# Substitutions in a nanobody designed against MSS4

The target is the guanine nucleotide exchange factor MSS4 homolog from Syrphini.

Target sequence: MTESNVETEIAEINFENEISDGKNKNCVRCQFCNSLILSKKQGTYLQPNEVFNLPLIHAKNTVDPSEVETEPIKDFWTVGDVFQFENISVSKPVNNLKYLTCADCEKGPVGYQDLGTHKMCYVALSRVKYDK

Starting nanobody, numbered sequentially along the chain: EVQLVESGGGLVQPGGSLRLSCAASGFKIRSSLVSWVRQAPGKGLEWVSYIFGDDGEINYADSVKGRFTISRDNSKNTLYLQMNSLRAEDTASYYCARLGGNHGRIRVWGQGTLVTVSS

Folding the sequences together gives this model.
């Protein structure tokens, strides 16, 4: 990344203001329809050892997610139970994963569920927005 | 406006069957955690069954497992509960509900439909 991209990325990815005691300080919302996805303190921040290649944003059921171009994501809210979400939909299984999408507007993925780790859910910090 | 409207309740003898319907508007059943819950006279809410996700993951309370079948018709945006081998303890108001948040909090529910199982 260039120096200007670094400054833009720092401003856009300054997630420190959204993390308090390792959890989401503010409610987490859909970027497109503002529907509530997670209430305060329901997600636990994690930066995995390896980046996850998450499909680019698309409307659910318009394309095969495995054929969508991906981007690397490294910052996640982890949620141990899909039923902790205020508003989430899950895809059919794709390579031992299910993709997470806003249930109201059906745009995503905002993250994924790993079927191999007791169905732990991961919401990309860059794929959502926050109150305030 | 988000709305859930239950129908199909009534009086039925023990061992009988009944099918409940829930018409949803203002959100898509296919993308939501939708459930049947019930409330027996003088008691609290009891979760009955849910269907969730694109692959239609289904679960039942132990008290109804093997007797009740949840299903949905995504093209009609409608949720169903087929109730077989009904017992007196199944007497309750049945509600269709959209769940979410901590411990499956009820986000939206309808006005309910009364099922009475009596000889």

All structures and effects on binding below are computed judgments of a modelled interface, and none is a measurement.

## Step 1: G100Y

G100Y, in the nanobody's CDR3, is predicted to enhance affinity. Glycine only grazes target F83, F85 and E86, whereas tyrosine lies against E86 and N87. Binder R107 loses its hydrogen bond to the target's E86 backbone, but binder G101 gains a backbone hydrogen bond with E86, and binder N102 pairs with the backbone of F83 and F85. The ring probably helps seat CDR3 along this target loop. This variant becomes the incumbent, the best design so far.

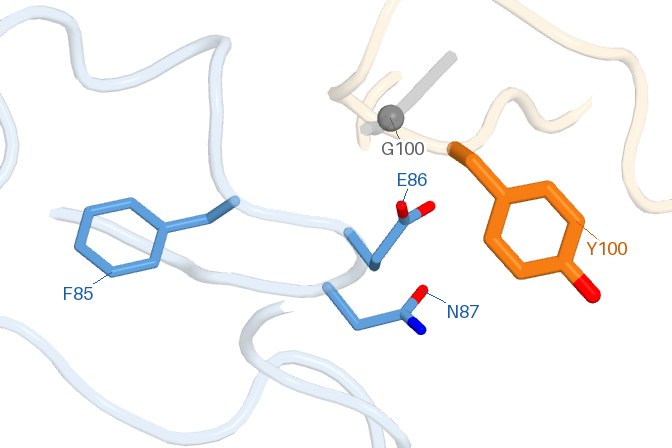
G100Y beside target F85, E86 and N87, with the old side chain in gray, the new one in orange and target residues in blue. Only one of the repeated predictions is pictured each time, with dashes for its possible hydrogen bonds; a bond that most other predictions lack is treated as absent in the text.

## Step 2: Y100L and G101F

Together, Y100L and G101F in CDR3 are expected to reduce affinity sharply. Leucine hardly reaches target E86 and loses N87. Phenylalanine meets target V82, F83 and I88, but position 101 gives up its backbone hydrogen bond with F85, and binder S31 loses its bond to target K60. The added hydrophobic contact apparently cannot offset these losses. The incumbent stays.

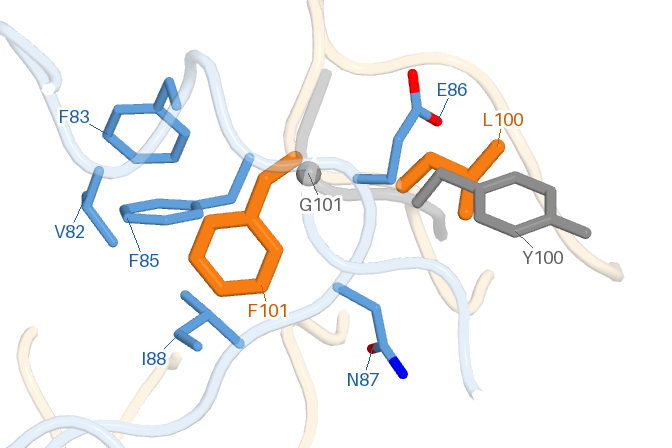
Y100L and G101F with target V82, F83, F85, E86, N87 and I88.

## Step 3: R30Y

A large loss is predicted for R30Y in CDR1. Arginine forms a salt bridge with target E106, which uncharged tyrosine cannot reproduce, and the variant has no reliable modelled placement. Losing the charge may contribute, as may the change to a rigid ring. R30 is retained.

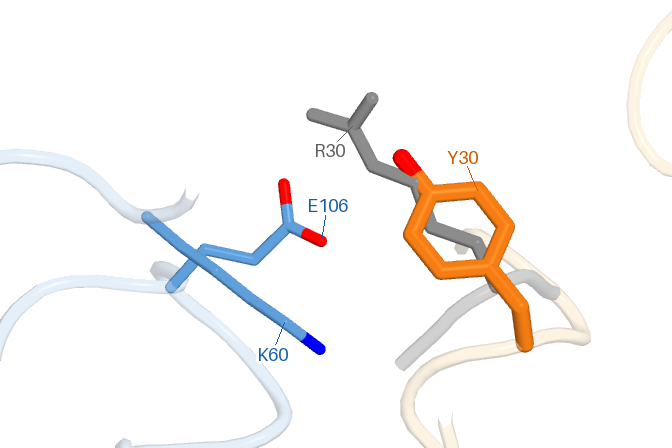
R30Y near target K60 and E106.

## Step 4: S31E and G101N

Combining S31E in CDR1 with G101N in CDR3 is predicted to be very damaging. Serine hydrogen-bonds to target K60 and E106 and rests against A103, while glycine pairs with the backbone of F85 and E86. The variant's binding geometry is uncertain. Glutamate could repel E106, and asparagine could disturb the backbone pairing, but their effects cannot be separated. Neither is kept.

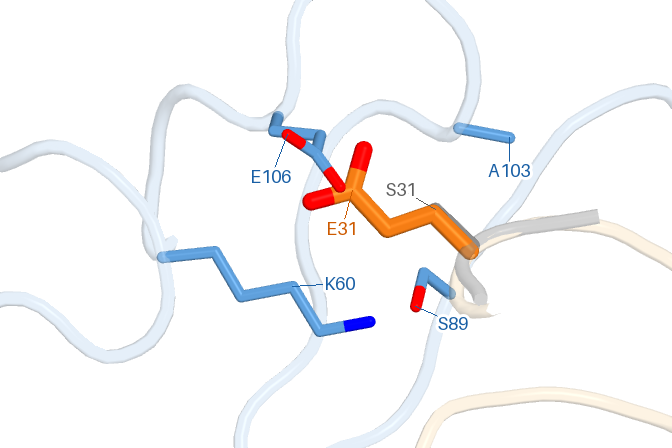
S31E, with the variant laid onto the earlier design's pose, near target K60, S89, A103 and E106.

## Step 5: N102R

N102R in CDR3 is predicted to be tolerated, leaving binding about the same. Both residues make backbone hydrogen bonds with target F83 and F85. Arginine replaces asparagine's hydrogen bond to target E86 with a salt bridge, leans on Q42 and E86, and hydrogen-bonds to S39. The added contacts bring no clear benefit, perhaps because ordering a long, charged side chain has a cost. The incumbent keeps N102.

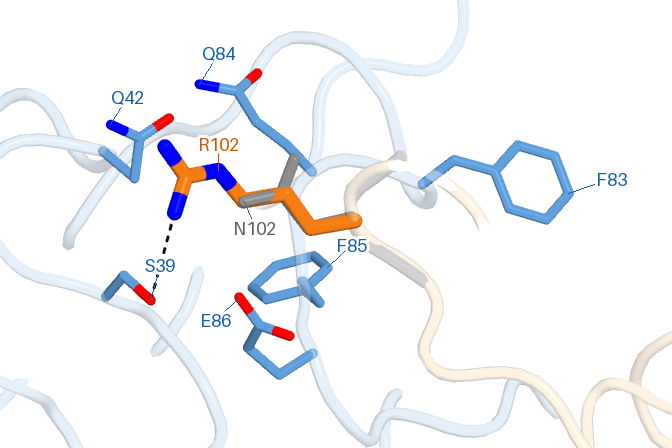
N102R with target S39, Q42, F83, Q84, F85 and E86.

## Step 6: F52L and G53F

The CDR2 pair F52L and G53F is predicted to diminish binding greatly. Binder F52 covers a hydrophobic patch of target V82, F83, I88 and V90, and G53 just brushes V90. The variant cannot be placed with confidence. Leucine may cover the patch less well, or the new ring may crowd the adjacent strand. Both substitutions are dropped.

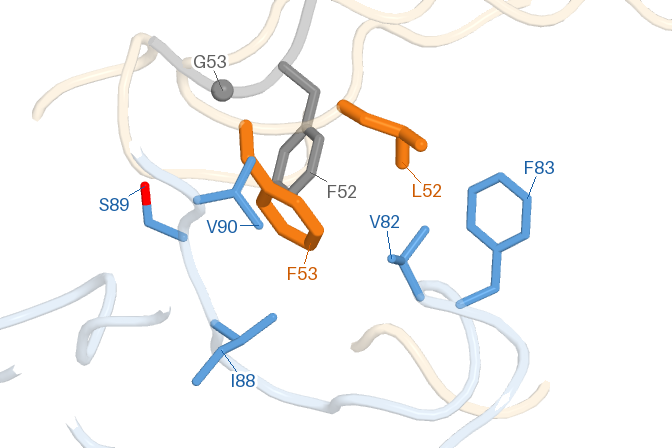
F52L and G53F with target V82, F83, I88, S89 and V90.

## Step 7: R30K

R30K in CDR1 is expected to reduce affinity substantially. Lysine preserves the salt bridge with target E106, but its neighbours shift. Binder K28 no longer rests on E106, and binder S31 and D54 lose their bonds to target K60, although S31 gains a backbone hydrogen bond to target S89. Taken with R30Y, this suggests that arginine's particular reach and shape support the local arrangement. The incumbent stands.

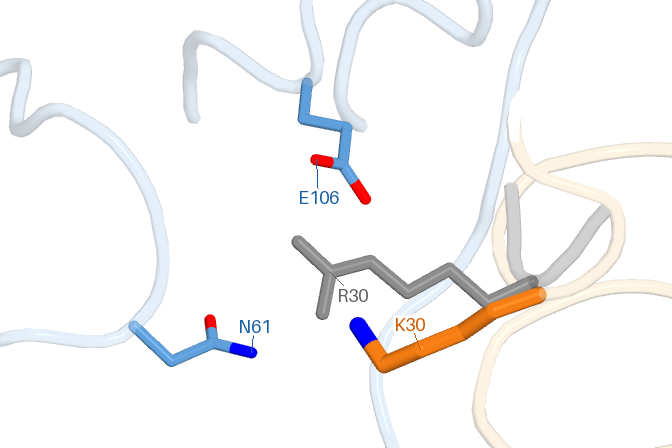
R30K near target N61 and E106.

## Step 8: S32D

For S32D in CDR1, the prediction is a steep loss. Serine makes only glancing contact with target A103, and aspartate leaves the complex poorly defined. That light contact explains little, though a carboxylate may be unwelcome so close to the target's acidic D104 and E106. Serine stays.

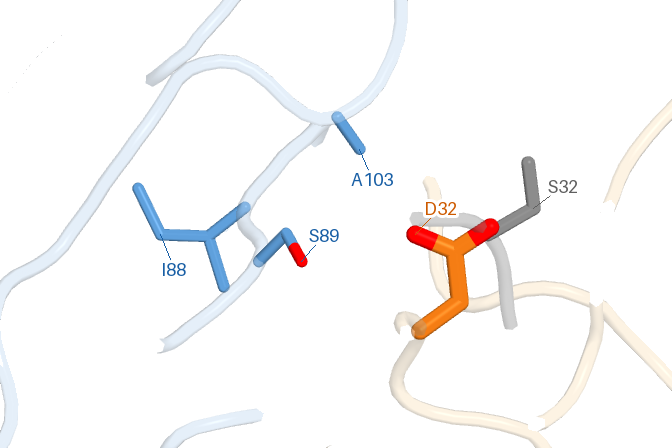
S32D with target I88, S89 and A103.

## Step 9: L33F and H103L

L33F in CDR1 and H103L in CDR3 are jointly predicted to be highly damaging. Phenylalanine sits against target F83 as leucine did, while position 103 loses its faint contact with that ring. Binder D54 loses packing with target V90 and K92, and binder Y100 with N87. New contacts from binder S31 to target S89 and binder D55 to target K98 evidently do not compensate. The interface seems to shift, though either substitution could be responsible, and the pair is discarded.

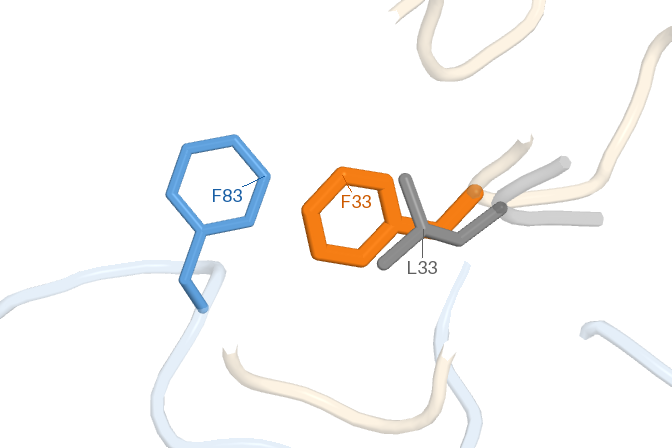
L33F beside target F83.

## Step 10: R98L

R98L, at the start of CDR3, is predicted to diminish binding severely. Arginine forms a salt bridge with target D104, and with leucine no dependable binding mode emerges. A shorter, nonpolar side chain offers the carboxylate neither charge nor hydrogen bonds, which is a likely cause. The incumbent keeps R98.

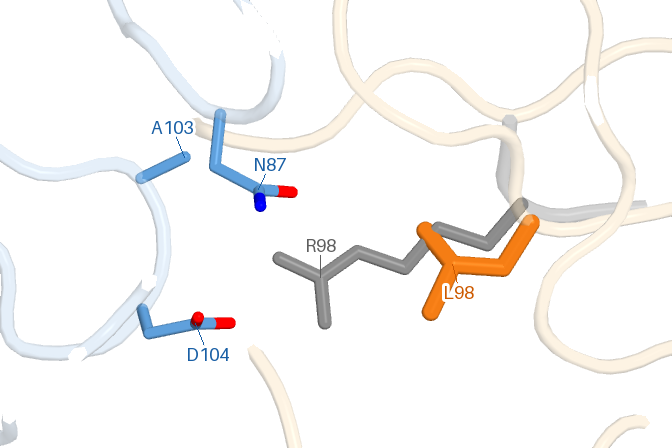
R98L, with the variant laid onto the earlier design's pose, near target N87, A103 and D104.

## Step 11: G53D

A major loss is predicted when CDR2 receives G53D. Glycine lies just within reach of target V90, and the aspartate variant has no trustworthy placement. There may be little room for a side chain, or the loop may need backbone angles that glycine adopts most easily. Either reading also fits the earlier pair containing G53F. Glycine remains.

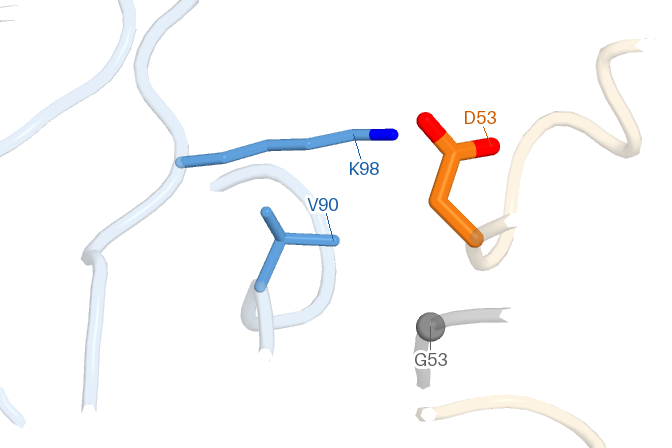
G53D near target V90 and K98.

## Step 12: R107I

R107I in CDR3 is expected to reduce affinity heavily. In the incumbent, arginine hydrogen-bonds to target N87 and forms a salt bridge with D104. Isoleucine can do neither, and the modelled interface becomes unreliable. As with binder R98, this part of the target appears to favor a long, positively charged hydrogen-bond donor. The substitution is set aside.

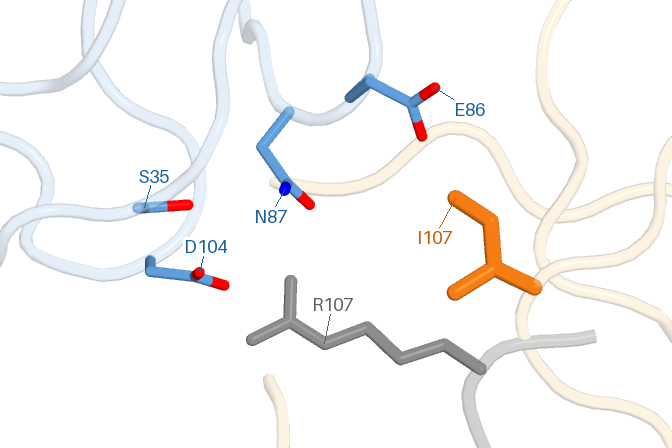
R107I with target S35, E86, N87 and D104.

## Step 13: G104H

G104H in CDR3 is predicted to boost binding. Glycine has no consistent contact with the target, whereas histidine settles against target F83. Binder R98 also gains a hydrogen bond to the backbone of target A103. The imidazole plausibly extends the cover that binder L33, Y50 and F52 give to F83, without displacing them. This variant, carrying Y100 and H104, is the new incumbent.

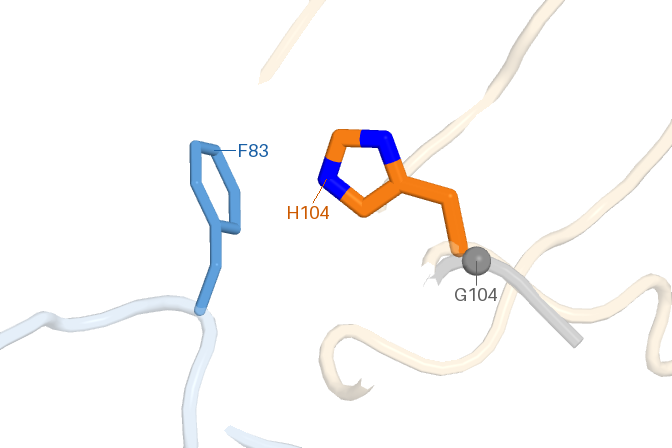
G104H beside target F83.

## Step 14: F52V

F52V in CDR2 is predicted to be strongly damaging. Phenylalanine spans target V82, F83 and V90, and with valine the nanobody's position is uncertain. Valine is hydrophobic too, so the lone substitution suggests that the patch needs the size and flat face of a ring. F52 is retained.

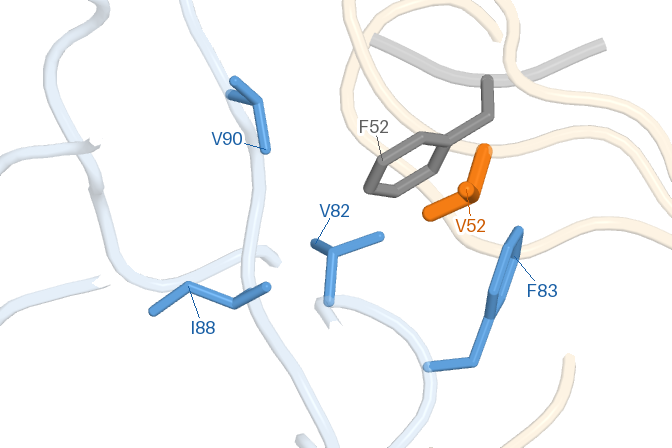
F52V with target V82, F83, I88 and V90.

## Step 15: V34M and N102R

V34M in CDR1 and N102R in CDR3 together give a predicted gain. Neither valine nor methionine touches the target consistently. Arginine again keeps the backbone pairing with target F83 and F85, reaches S39 and Q42, and turns a hydrogen bond to E86 into a salt bridge. Binder R30 now lies near target K60, a like charge.

N102R alone made no clear difference in step 5, before H104 was present. Methionine might adjust the nanobody's internal packing, or arginine might suit the altered CDR3, but the contacts do not settle which. Both substitutions enter the incumbent.

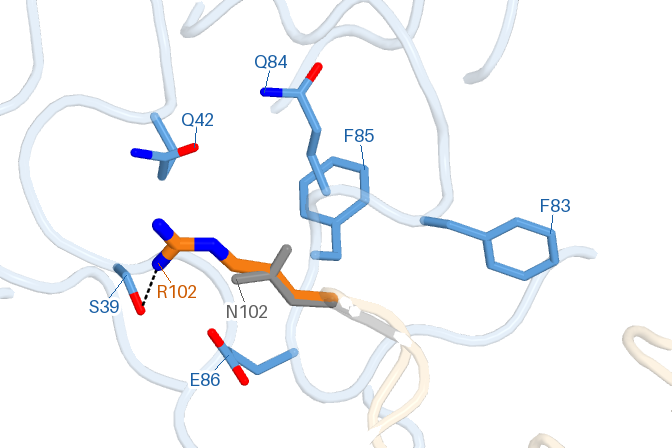
N102R with target S39, Q42, F83, Q84, F85 and E86.

## Step 16: F52R and Y100A

Pairing F52R in CDR2 with Y100A in CDR3 is expected to reduce affinity drastically. The substitutions remove the ring against target V82, F83, S89 and V90 and the ring against E86 and N87, and no convincing complex results. Arginine brings charge to a largely nonpolar patch, while alanine is probably too short to replace tyrosine's contacts. Either could matter, and neither is carried forward.

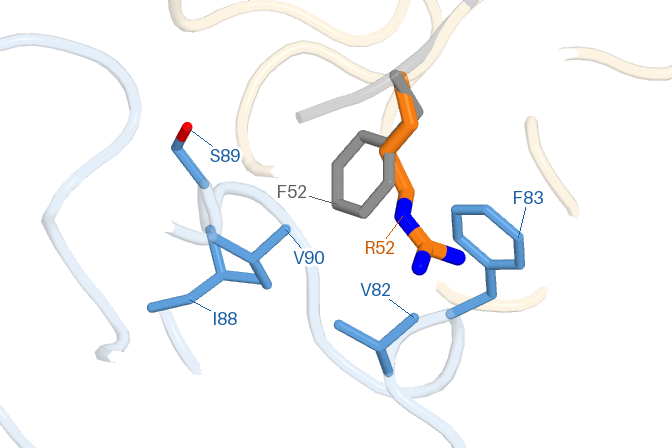
F52R, with the variant laid onto the earlier design's pose, near target V82, F83, I88, S89 and V90.

## Step 17: Y50F and G53L

A large predicted loss follows Y50F and G53L in CDR2. Tyrosine rests on target F83, and glycine skims S89 and V90. The variant's placement is doubtful. Every variant with a side chain at position 53 has fared poorly, so leucine is a reasonable suspect, but a role for the tyrosine hydroxyl cannot be excluded. The incumbent is unchanged.

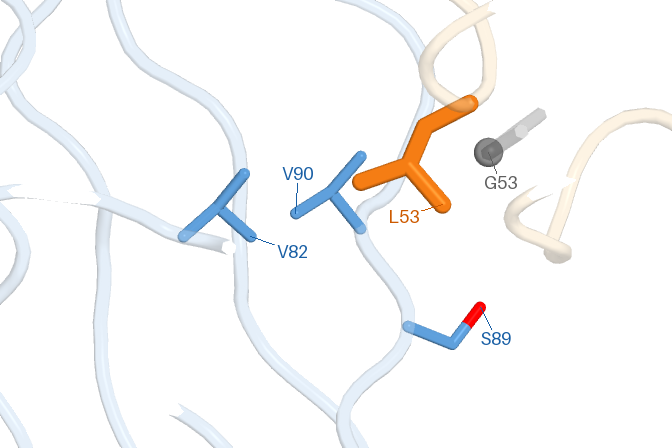
G53L near target V82, S89 and V90.

## Step 18: F52G

F52G in CDR2 is predicted to diminish binding markedly. It removes the entire side chain facing target V82, F83, S89 and V90, and the model finds no secure arrangement. Like F52V, it suggests that this patch needs broad nonpolar cover. Phenylalanine stays.

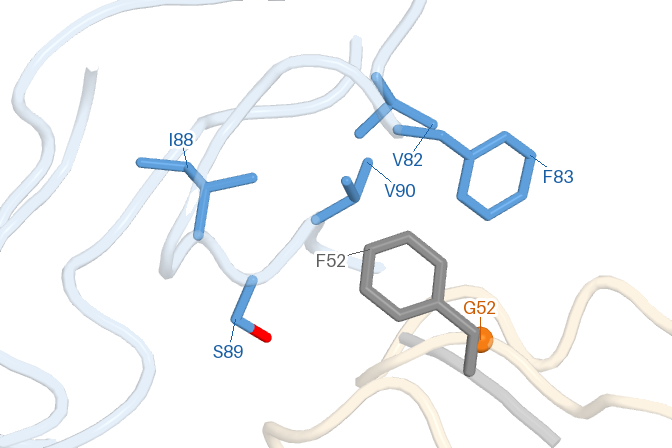
F52G with target V82, F83, I88, S89 and V90.

## The final design and what the target favors

The best design carries V34M, G100Y, N102R and G104H. Its interface is modelled with confidence, and it is predicted to bind far better than the starting nanobody.

Final sequence: EVQLVESGGGLVQPGGSLRLSCAASGFKIRSSLMSWVRQAPGKGLEWVSYIFGDDGEINYADSVKGRFTISRDNSKNTLYLQMNSLRAEDTASYYCARLYGRHHRIRVWGQGTLVTVSS

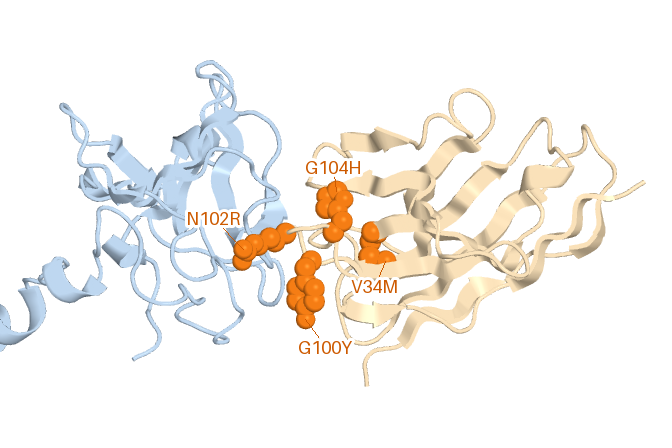
The whole final complex, with the target in pale blue, the binder in pale orange and side chains that differ from the start as orange spheres.

The predictions favor aromatic cover for the target's hydrophobic patch at V82, F83 and V90. Binder F52 is central, with L33, Y50 and H104 joining it around F83. Along the adjoining target loop, they favor binder Y100 against E86 and N87, with positions 101 and 102 making backbone hydrogen bonds. Position 102 accepts asparagine or arginine.

For the target's acidic residues, the predictions favor arginine: binder R30 at E106, and R98 and R107 at D104. Other polar contacts persist but were never changed individually. Binder R105 meets target E86, S31 meets K60 and E106, and D54 and D55 meet K60 and K98, respectively.

The predictions argue against shrinking binder F52, replacing R98 or R107 with nonpolar residues, or exchanging R30 even for lysine. They also favor keeping binder S32 and G53 small and uncharged, however little these residues touch the target.